Interviewer: The surface this binder covers, on a transcriptional regulator from Pseudomonadota, takes in a helix near the target's C-terminus, a neighbouring strand and a patch around a tryptophan. The binder is a 69-residue minibinder.

The target sequence is: MIDLVAEGVDLSLRMGDMADSTAVARKIATGARCVVATPAYLARTGIPQSPADLARHHALVYSQLGDTWVFRQGKAEETVTIRGRLRLGAAEGVRAGVMADMGLAVTTEWMFAPELASGAVQRVLPEWTLPTIDLWAVYPSGCLATAKAKAFADFVERILI

The starting binder is: MKFYFSLLTEEELEKQAKELKKELKKVADDPNEKVKVEISKTDFSLKIYAEFEGKDGKIKEAFEANIIQ

The predicted pose of the binder on its target:
Amino acid sequence: MIDLVAEGVDLSLRMGDMADSTAVARKIATGARCVVATPAYLARTGIPQSPADLARHHALVYSQLGDTWVFRQGKAEETVTIRGRLRLGAAEGVRAGVMADMGLAVTTEWMFAPELASGAVQRVLPEWTLPTIDLWAVYPSGCLATAKAKAFADFVERILI
Amino acid sequence: MKFYFSLLTEEELEKQAKELKKELKKVADDPNEKVKVEISKTDFSLKIYAEFEGKDGKIKEAFEANIIQ
């Protein structure tokens, strides 16, 4: 819509910490996390057998989520801090890197759901769990002032839940 | 939970667009205000667009949500 003049509502999905205090934010989901890689990457580099093995792998780090990964198995807990091969500011870059066989990533299961289902990527260290991450719907302050804006935003939140 | 945008079918998107259009008609300023809704996706994003067109044929309000996975 090139000619659209908008009193538009920008809705951002944010992972992790809540947005700044001037924005309206609502937690809409809690996301499971996993480590993923393509079979081709794993065939070339080997399959990690423990969180410590990740230090020998090429990690694709989404810079907004940090490079320290906490793994649990029963009561055992292992924390791994990995300087990644690539640091990426956008989720699309992390996806592209994984799909290009460049490395493994800690990500939400949402990001790779179709590829996990098809086998185009696979879970690594599946017996270990990672802490969940919250997904927030964040609205600029004031964009929910009208009944029209509120109805639009309410629908968008419902489609995501 | 419907964050798997690549798993959404075009049929589901059309269903959701019809539902949104119904909801927005409830809050239109008058019965002559027309509501248009479009929902589209990529592998990594979902775009939801709605506009209200007044009886003079001009767009009064438009809303867009861009949801990036």

How do they fit together?

Designer: Binder Leu20, Leu24, Ile48, Ala50, Phe63 and Ala65 gather around target Phe152. Binder Asp29, Glu33 and Glu61 form salt bridges with target Lys148, and the binder's N-terminal loop lies over target Trp110. All the structures and binding effects we discuss come from computation, not measurement.

Interviewer: Does E23D with F44Y strengthen the binder's hold on the target?

Designer: No, predicted binding stays roughly where it was. Binder Asp23 forms a salt bridge with target Arg158, which Glu23 only grazes, and the ring at binder position 44 moves from target Glu92 to Ala90. Packing elsewhere is both gained and lost, so the changes may cancel. The starting design remains the running best.

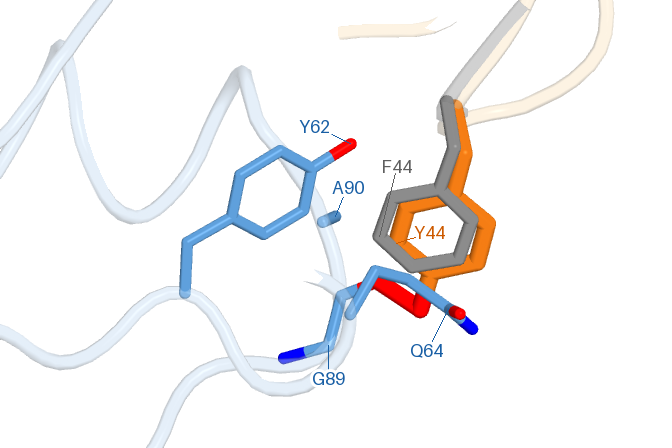
F44Y near target Tyr62, Gln64, Gly89 and Ala90, with the old side chain gray, the new one orange and target residues blue. Each close-up shows one of several predicted models, with close polar atoms joined by dashes; only those that persist from model to model count as bonds in the text.

Interviewer: Hypothetically, would A28Y make binding worse or better?

Designer: Better, by the prediction, and this candidate becomes the running best. Alanine and tyrosine alike only brush target Lys148, so direct contact doesn't explain it. The binder shifts, however, and its Glu64 now packs against target Val9 and Ser12 and hydrogen-bonds to that serine. The benefit may come from this seating along the target's strand.

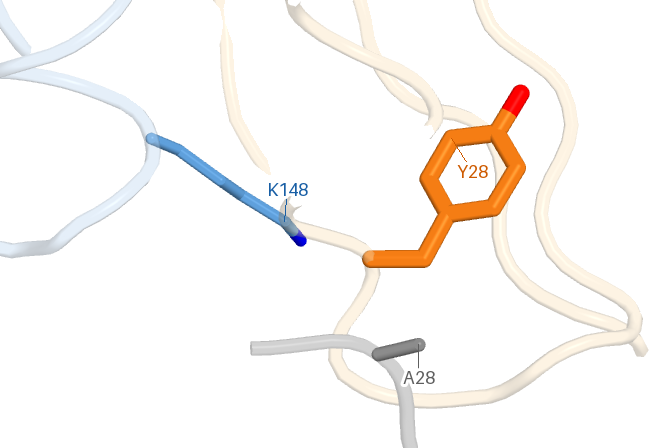
A28Y beside target Lys148.

Interviewer: What's the verdict on M1L with F5Q?

Designer: Unfavourable, with weaker predicted binding. Binder Met1 and Phe5 make only glancing contact. Leu1 settles against target Ala29, Trp110, Leu160 and Ile161, while binder Gln5 stays peripheral. But the binder moves, and its Ala62 loses its backbone hydrogen bonds to target Asp10, which may outweigh the new packing.

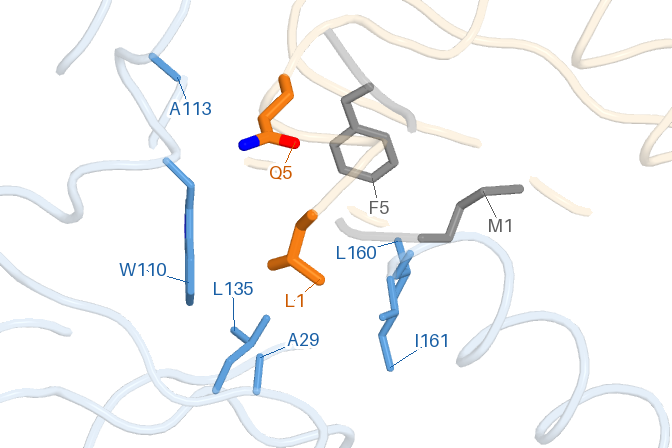
M1L and F5Q with target Ala29, Trp110, Ala113, Leu160 and Ile161.

Interviewer: Would you expect F3K to destabilise the complex?

Designer: No, its stability likely stays the same. Binder Phe3 rests on target Pro114, whereas the lysine finds no lasting partner. That ring contact seems to count for little. The running best is unchanged.

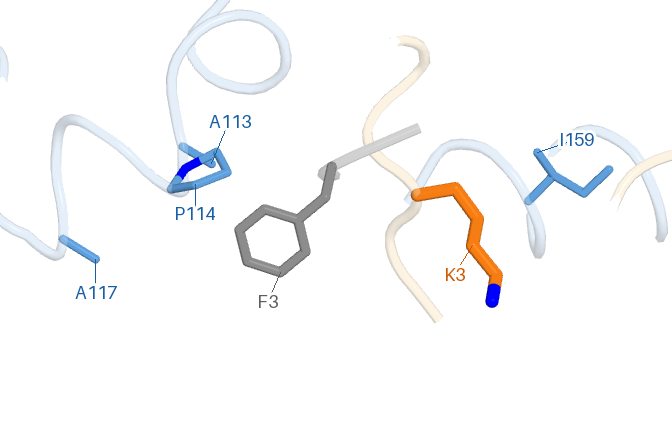
F3K near target Ala113, Pro114, Ala117 and Ile159.

Interviewer: Can I order E64D with A65Y without worrying about losing binding?

Designer: No, predicted binding drops sharply. In the running best, binder Glu64 pairs its backbone with target Leu11 and Leu13, and binder Ala65 fits against target Leu13, Phe152 and Val156. This candidate can't be placed reliably, so its contacts are unknown. Tyrosine may be too bulky there, though the shorter acid could also contribute.

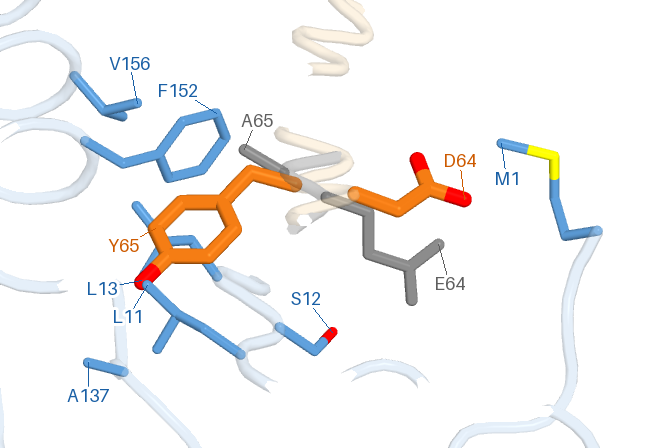
A65Y and E64D overlaid on the earlier pose, with target Leu11, Ser12, Leu13, Phe152 and Val156.

Interviewer: Does E23V with F44N tighten the binder's grip?

Designer: No, modelled binding gets weaker. Binder position 23 stays marginal, but Asn44 gives up the packing of Phe44 against target Tyr62 and Gln64. The binder also shifts, detaching its Ala62 and Phe63 from target Asp10. Losing the ring is a plausible cause, but neither substitution is seen alone.

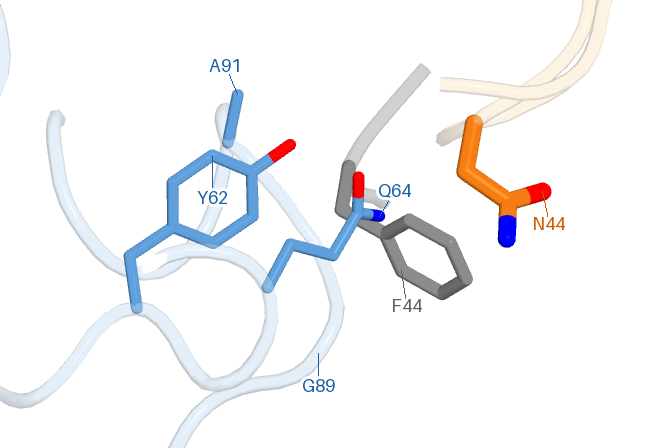
F44N near target Tyr62, Gln64, Gly89 and Ala91.

Interviewer: Would E64N with I68K make this a worse binder or a better one?

Designer: Worse, in the prediction. Binder Asn64 lacks the backbone pairing of Glu64 and its hydrogen bond to target Ser12. Binder Lys68 loses the hydrophobic contact that Ile68 has with target Met15. The bonds to target Asp10 go too as the binder moves, suggesting that its strand loosens along its length.

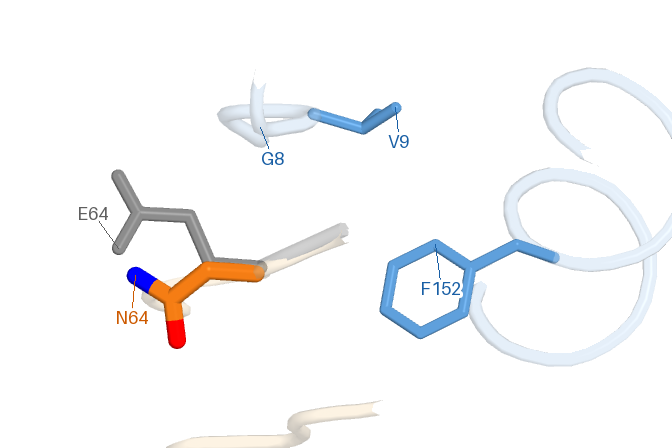
E64N with target Gly8, Val9 and Phe152.

Interviewer: What's the verdict on S6F with A62M?

Designer: Unfavourable: computed binding weakens. Binder position 6 trades target Arg95 for Met111. Binder Met62 keeps the backbone bonds to target Asp10 and adds packing on Gly8, but binder Glu64 loses its contact with target Val9 and its hydrogen bond to Ser12. The added bulk may disturb that neighbouring fit.

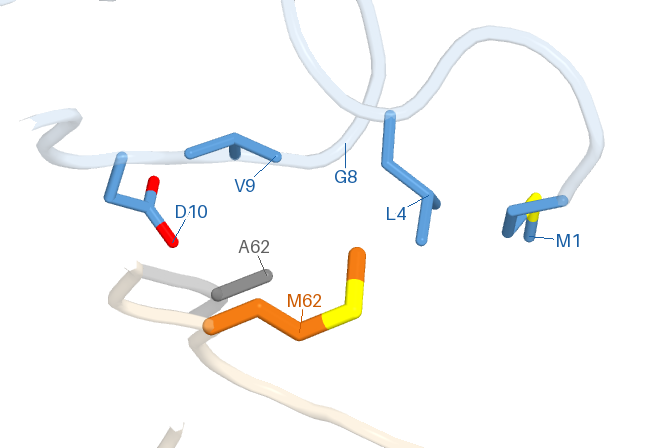
A62M among target Met1, Leu4, Gly8, Val9 and Asp10.

Interviewer: Would you expect K2E with A50L to destabilise the complex?

Designer: Yes, it is likely destabilised severely. Binder Lys2 only skims the target's C-terminus, while binder Ala50 sits directly against target Phe152. No trustworthy arrangement emerges for the candidate. Leucine may crowd that ring, but I can't separate this from the charge reversal.

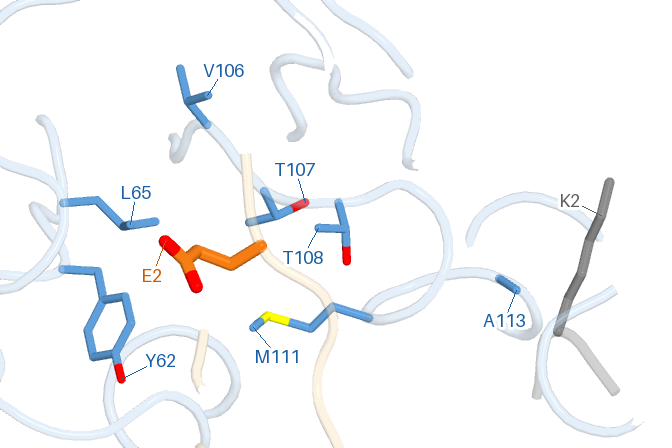
K2E overlaid on the earlier pose, with target Tyr62, Thr108, Met111 and Ala113.

Interviewer: Can I order E61N without fear of losing binding?

Designer: Yes, binding is predicted to hold steady. Binder Glu61 has a salt bridge with target Lys148. Asparagine still lies against that lysine and hydrogen-bonds to both it and target Asp10, so neutral polar contacts seem able to replace the charge pair. The substitution isn't carried forward.

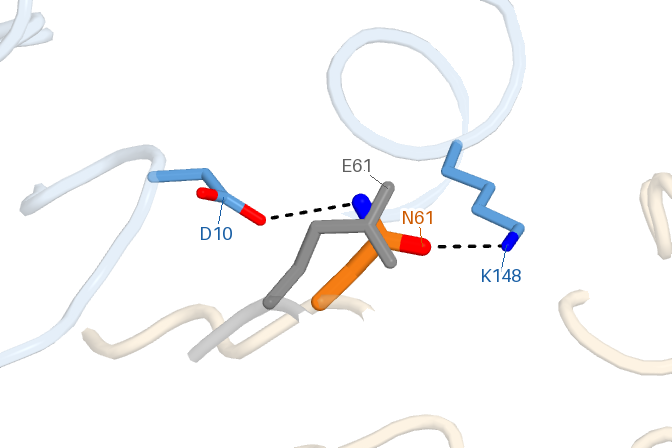
E61N with target Asp10 and Lys148.

Interviewer: Does Y28H with E61D strengthen the hold on the target?

Designer: No, predicted binding gets weaker. Locally little changes: binder His28 grazes target Lys148 as the tyrosine does, and binder Asp61 keeps the salt bridge. Yet the binder repositions, and its Ala62 and Phe63 again let go of target Asp10. That may be the cost, though the local contacts don't explain the movement.

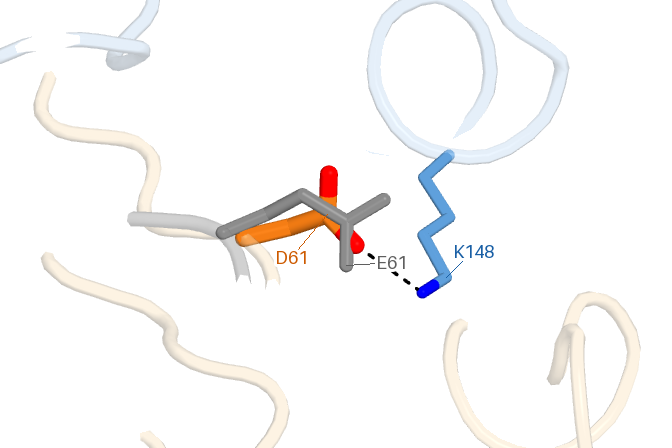
E61D beside target Lys148.

Interviewer: Hypothetically, would Q16L with N66D make binding worse or better?

Designer: Better, as modelled, and both substitutions join the running best. Binder Leu16 touches target Phe155 less than Gln16 does, and binder Asp66 keeps the same backbone bond to target Leu13, so neither site offers a clear reason. Farther away, binder Tyr4 gains packing on target Glu92 and Arg95 and a hydrogen bond to the arginine, which may help.

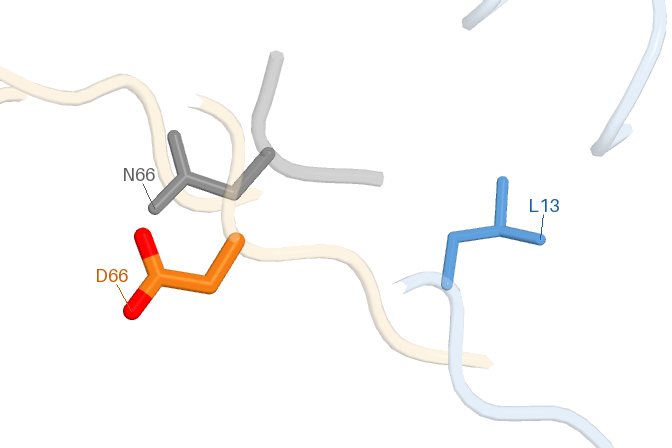
N66D beside target Leu13.

Interviewer: What's your verdict on Y4D with I67W?

Designer: Very unfavourable, with much weaker predicted binding. Binder Asp4 abandons the tyrosine's contacts with target Glu92 and Arg95 for Pro114. Binder Trp67 keeps target Met15 but exchanges Val156 and Ile159 for Trp110, Leu135 and Leu160. Binder Ser6 and Leu7 also leave target Glu92. Repulsion between acids, the tryptophan's bulk or both could be responsible.

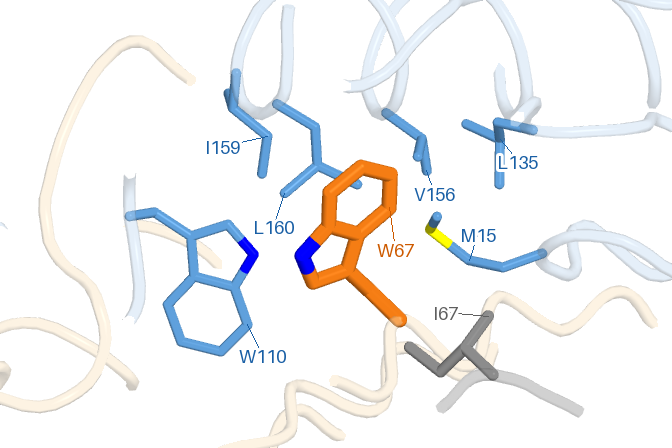
I67W among target Met15, Trp110, Leu135, Val156, Ile159 and Leu160.

Interviewer: Would you expect A65L to destabilise the complex?

Designer: Yes, the expected loss of stability is large. Binder Leu65 meets the same target residues as the alanine: Leu13, Phe152 and Val156. Meanwhile binder Tyr4 loses its packing on target Glu92 and its hydrogen bond to Arg95. As this substitution comes alone, I infer that the site suits a methyl group and has little room for more, even if hydrophobic. That also fits the candidate containing A65Y.

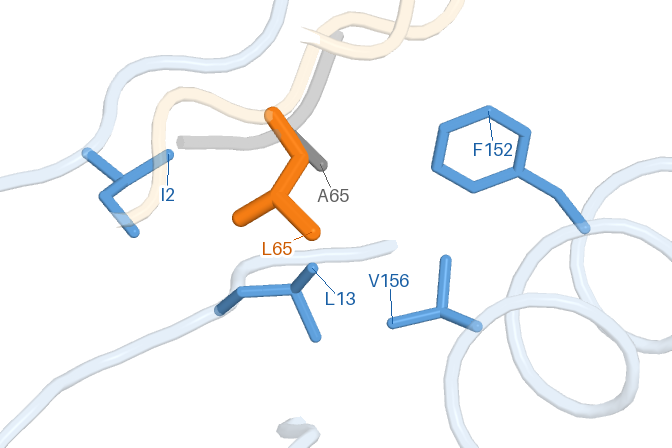
A65L with target Ile2, Leu13, Phe152 and Val156.

Interviewer: Can I order F5Q with E19K without worrying about losing binding?

Designer: Yes, binding is predicted to improve, making this the running best. Binder position 5 has no stable contact either way, and Lys19 lies on target Phe155 as Glu19 does. Elsewhere, binder Met1 gains a backbone bond to target Ile161, binder Leu16 packs against target Phe155, and binder Asp43 against target Ala90. A cation may suit the aromatic ring better than an acid, but E19K is never seen alone, and F5Q also appears in a candidate predicted to be weaker.

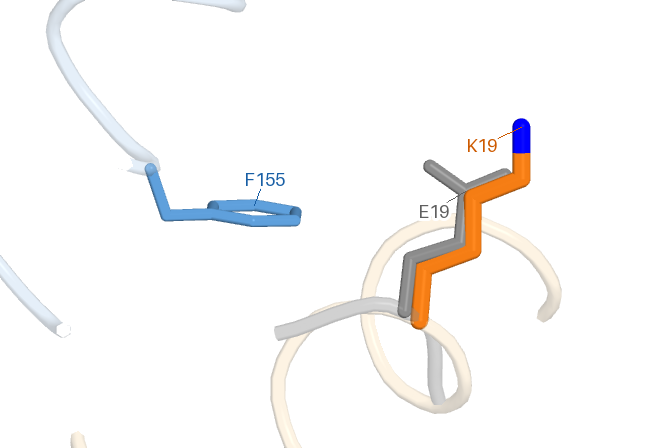
E19K beside target Phe155.

Interviewer: Does A62D with E64L strengthen the binder's hold?

Designer: No, computed binding gets far weaker, and the binder's placement becomes uncertain. In the running best, binder Ala62 bonds to target Asp10, while binder Glu64 hydrogen-bonds to target Ser12 and forms a salt bridge with Arg14. The new aspartate may repel target Asp10, and a leucine side chain can't supply the glutamate's polar interactions.

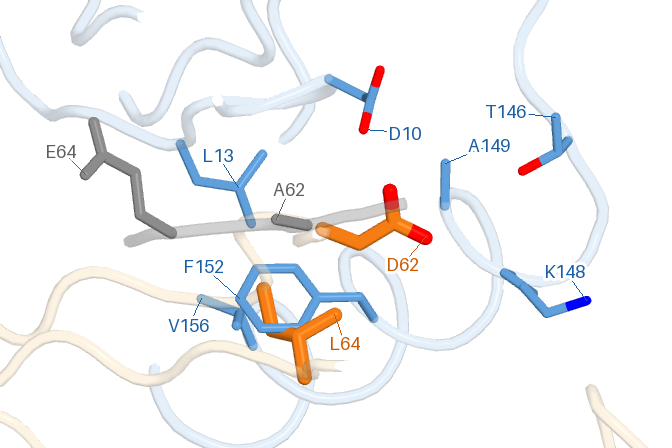
E64L and A62D overlaid on the earlier pose, with target Asp10, Leu13, Lys148 and Phe152.

Interviewer: Would E61Y with D66E leave binding worse or better?

Designer: Far worse, by the prediction. Binder Glu61 touches target Thr146 and Lys148, whereas the tyrosine reaches in to target Leu11, Ala149 and Phe152. Binder Glu66 touches target Met1 and loses the backbone bond to Leu13. With binder Lys60 now pairing with target Asp10, the strand appears to slip out of register, perhaps because the new ring competes for the site of binder Phe63.

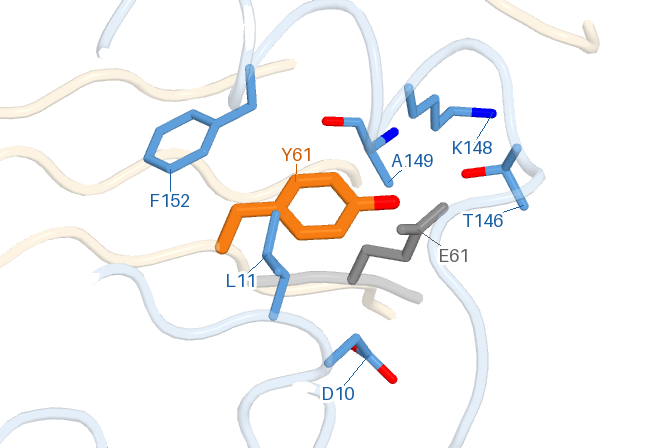
E61Y among target Asp10, Leu11, Thr146, Lys148, Ala149 and Phe152.

Interviewer: What's the verdict on V27A?

Designer: Neutral. Predicted binding is about the same. Binder Val27 packs against target Ala147, Lys148 and Ala151, which alanine hardly reaches. A new salt bridge from binder Glu23 to target Arg158, and packing of binder Tyr28 on target Lys148, may compensate. The running best keeps its valine.

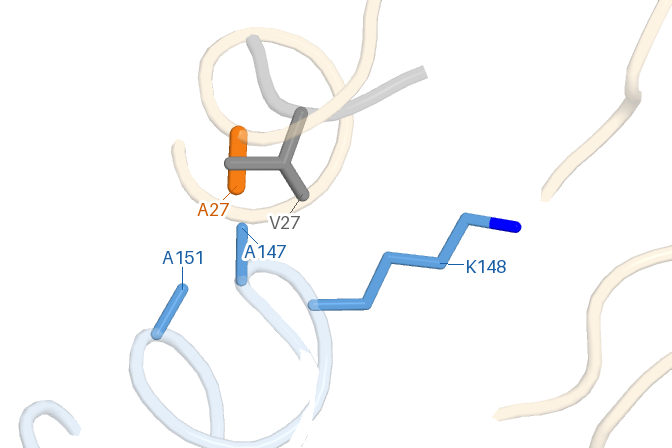
V27A with target Ala147, Lys148 and Ala151.

Interviewer: Would you expect V27G to destabilise the complex?

Designer: No, stability likely stays about level. Glycine gives up the valine's packing, and binder Asp29 loses its salt bridge to target Lys148, but binder Tyr28 and Glu61 gain interactions with that lysine. As with alanine, the neighbours seem to make up the difference. The running best stays as it is.

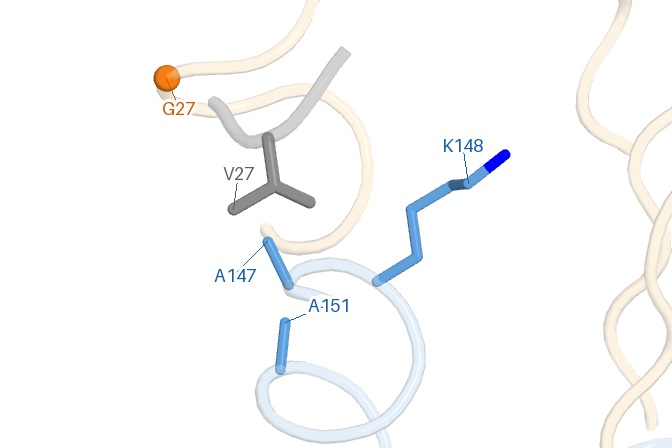
V27G with target Ala147, Lys148 and Ala151.

Interviewer: Which design comes out best overall?

Designer: The one carrying F5Q, Q16L, E19K, A28Y and N66D. It is predicted to bind far better than the start, with a confidently modelled interface.

Its sequence is: MKFYQSLLTEEELEKLAKKLKKELKKVYDDPNEKVKVEISKTDFSLKIYAEFEGKDGKIKEAFEADIIQ

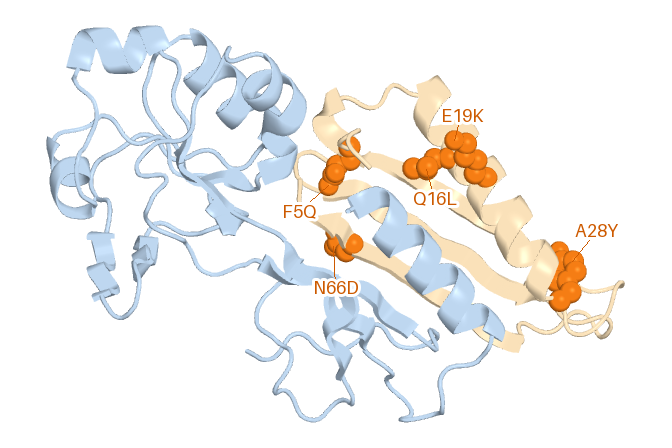
The whole final complex, with the target pale blue, the binder pale orange and the side chains that differ from the start as orange spheres.

Interviewer: So what does this target want from a binder?

Designer: The predictions favour a binder strand paired with the target's, through backbone bonds from binder positions 62, 64 and 66 to target Asp10, Leu11 and Leu13. Losing the bonds between binder Ala62 and target Asp10 repeatedly accompanies weaker predicted binding. Alanine at binder position 62 and glutamate at 64, reaching target Ser12 and Arg14, look worth keeping, although their replacements all come paired with other substitutions.

They also favour a close hydrophobic fit around target Phe152, made by binder Leu20, Leu24, Ile48 and Phe63 together with the small Ala50 and Ala65. In the best design, binder Leu16 and Lys19 cover target Phe155, and binder Ile67 and Ile68 cover target Met15. Binder position 44 seems to prefer an aromatic ring, position 61 accepts glutamate or asparagine beside target Lys148, and tyrosine at binder position 28 helps, apparently indirectly. Binder positions 3 and 27 tolerate the changes tried.

The clearest thing to avoid is bulk at binder position 65. On the less certain evidence of paired substitutions, the predictions also disfavour larger side chains at binder positions 50, 62 and 67, an aromatic at 61, and acids at 4 and 62. Extra packing seems a poor trade when it disturbs the pairing of the strands.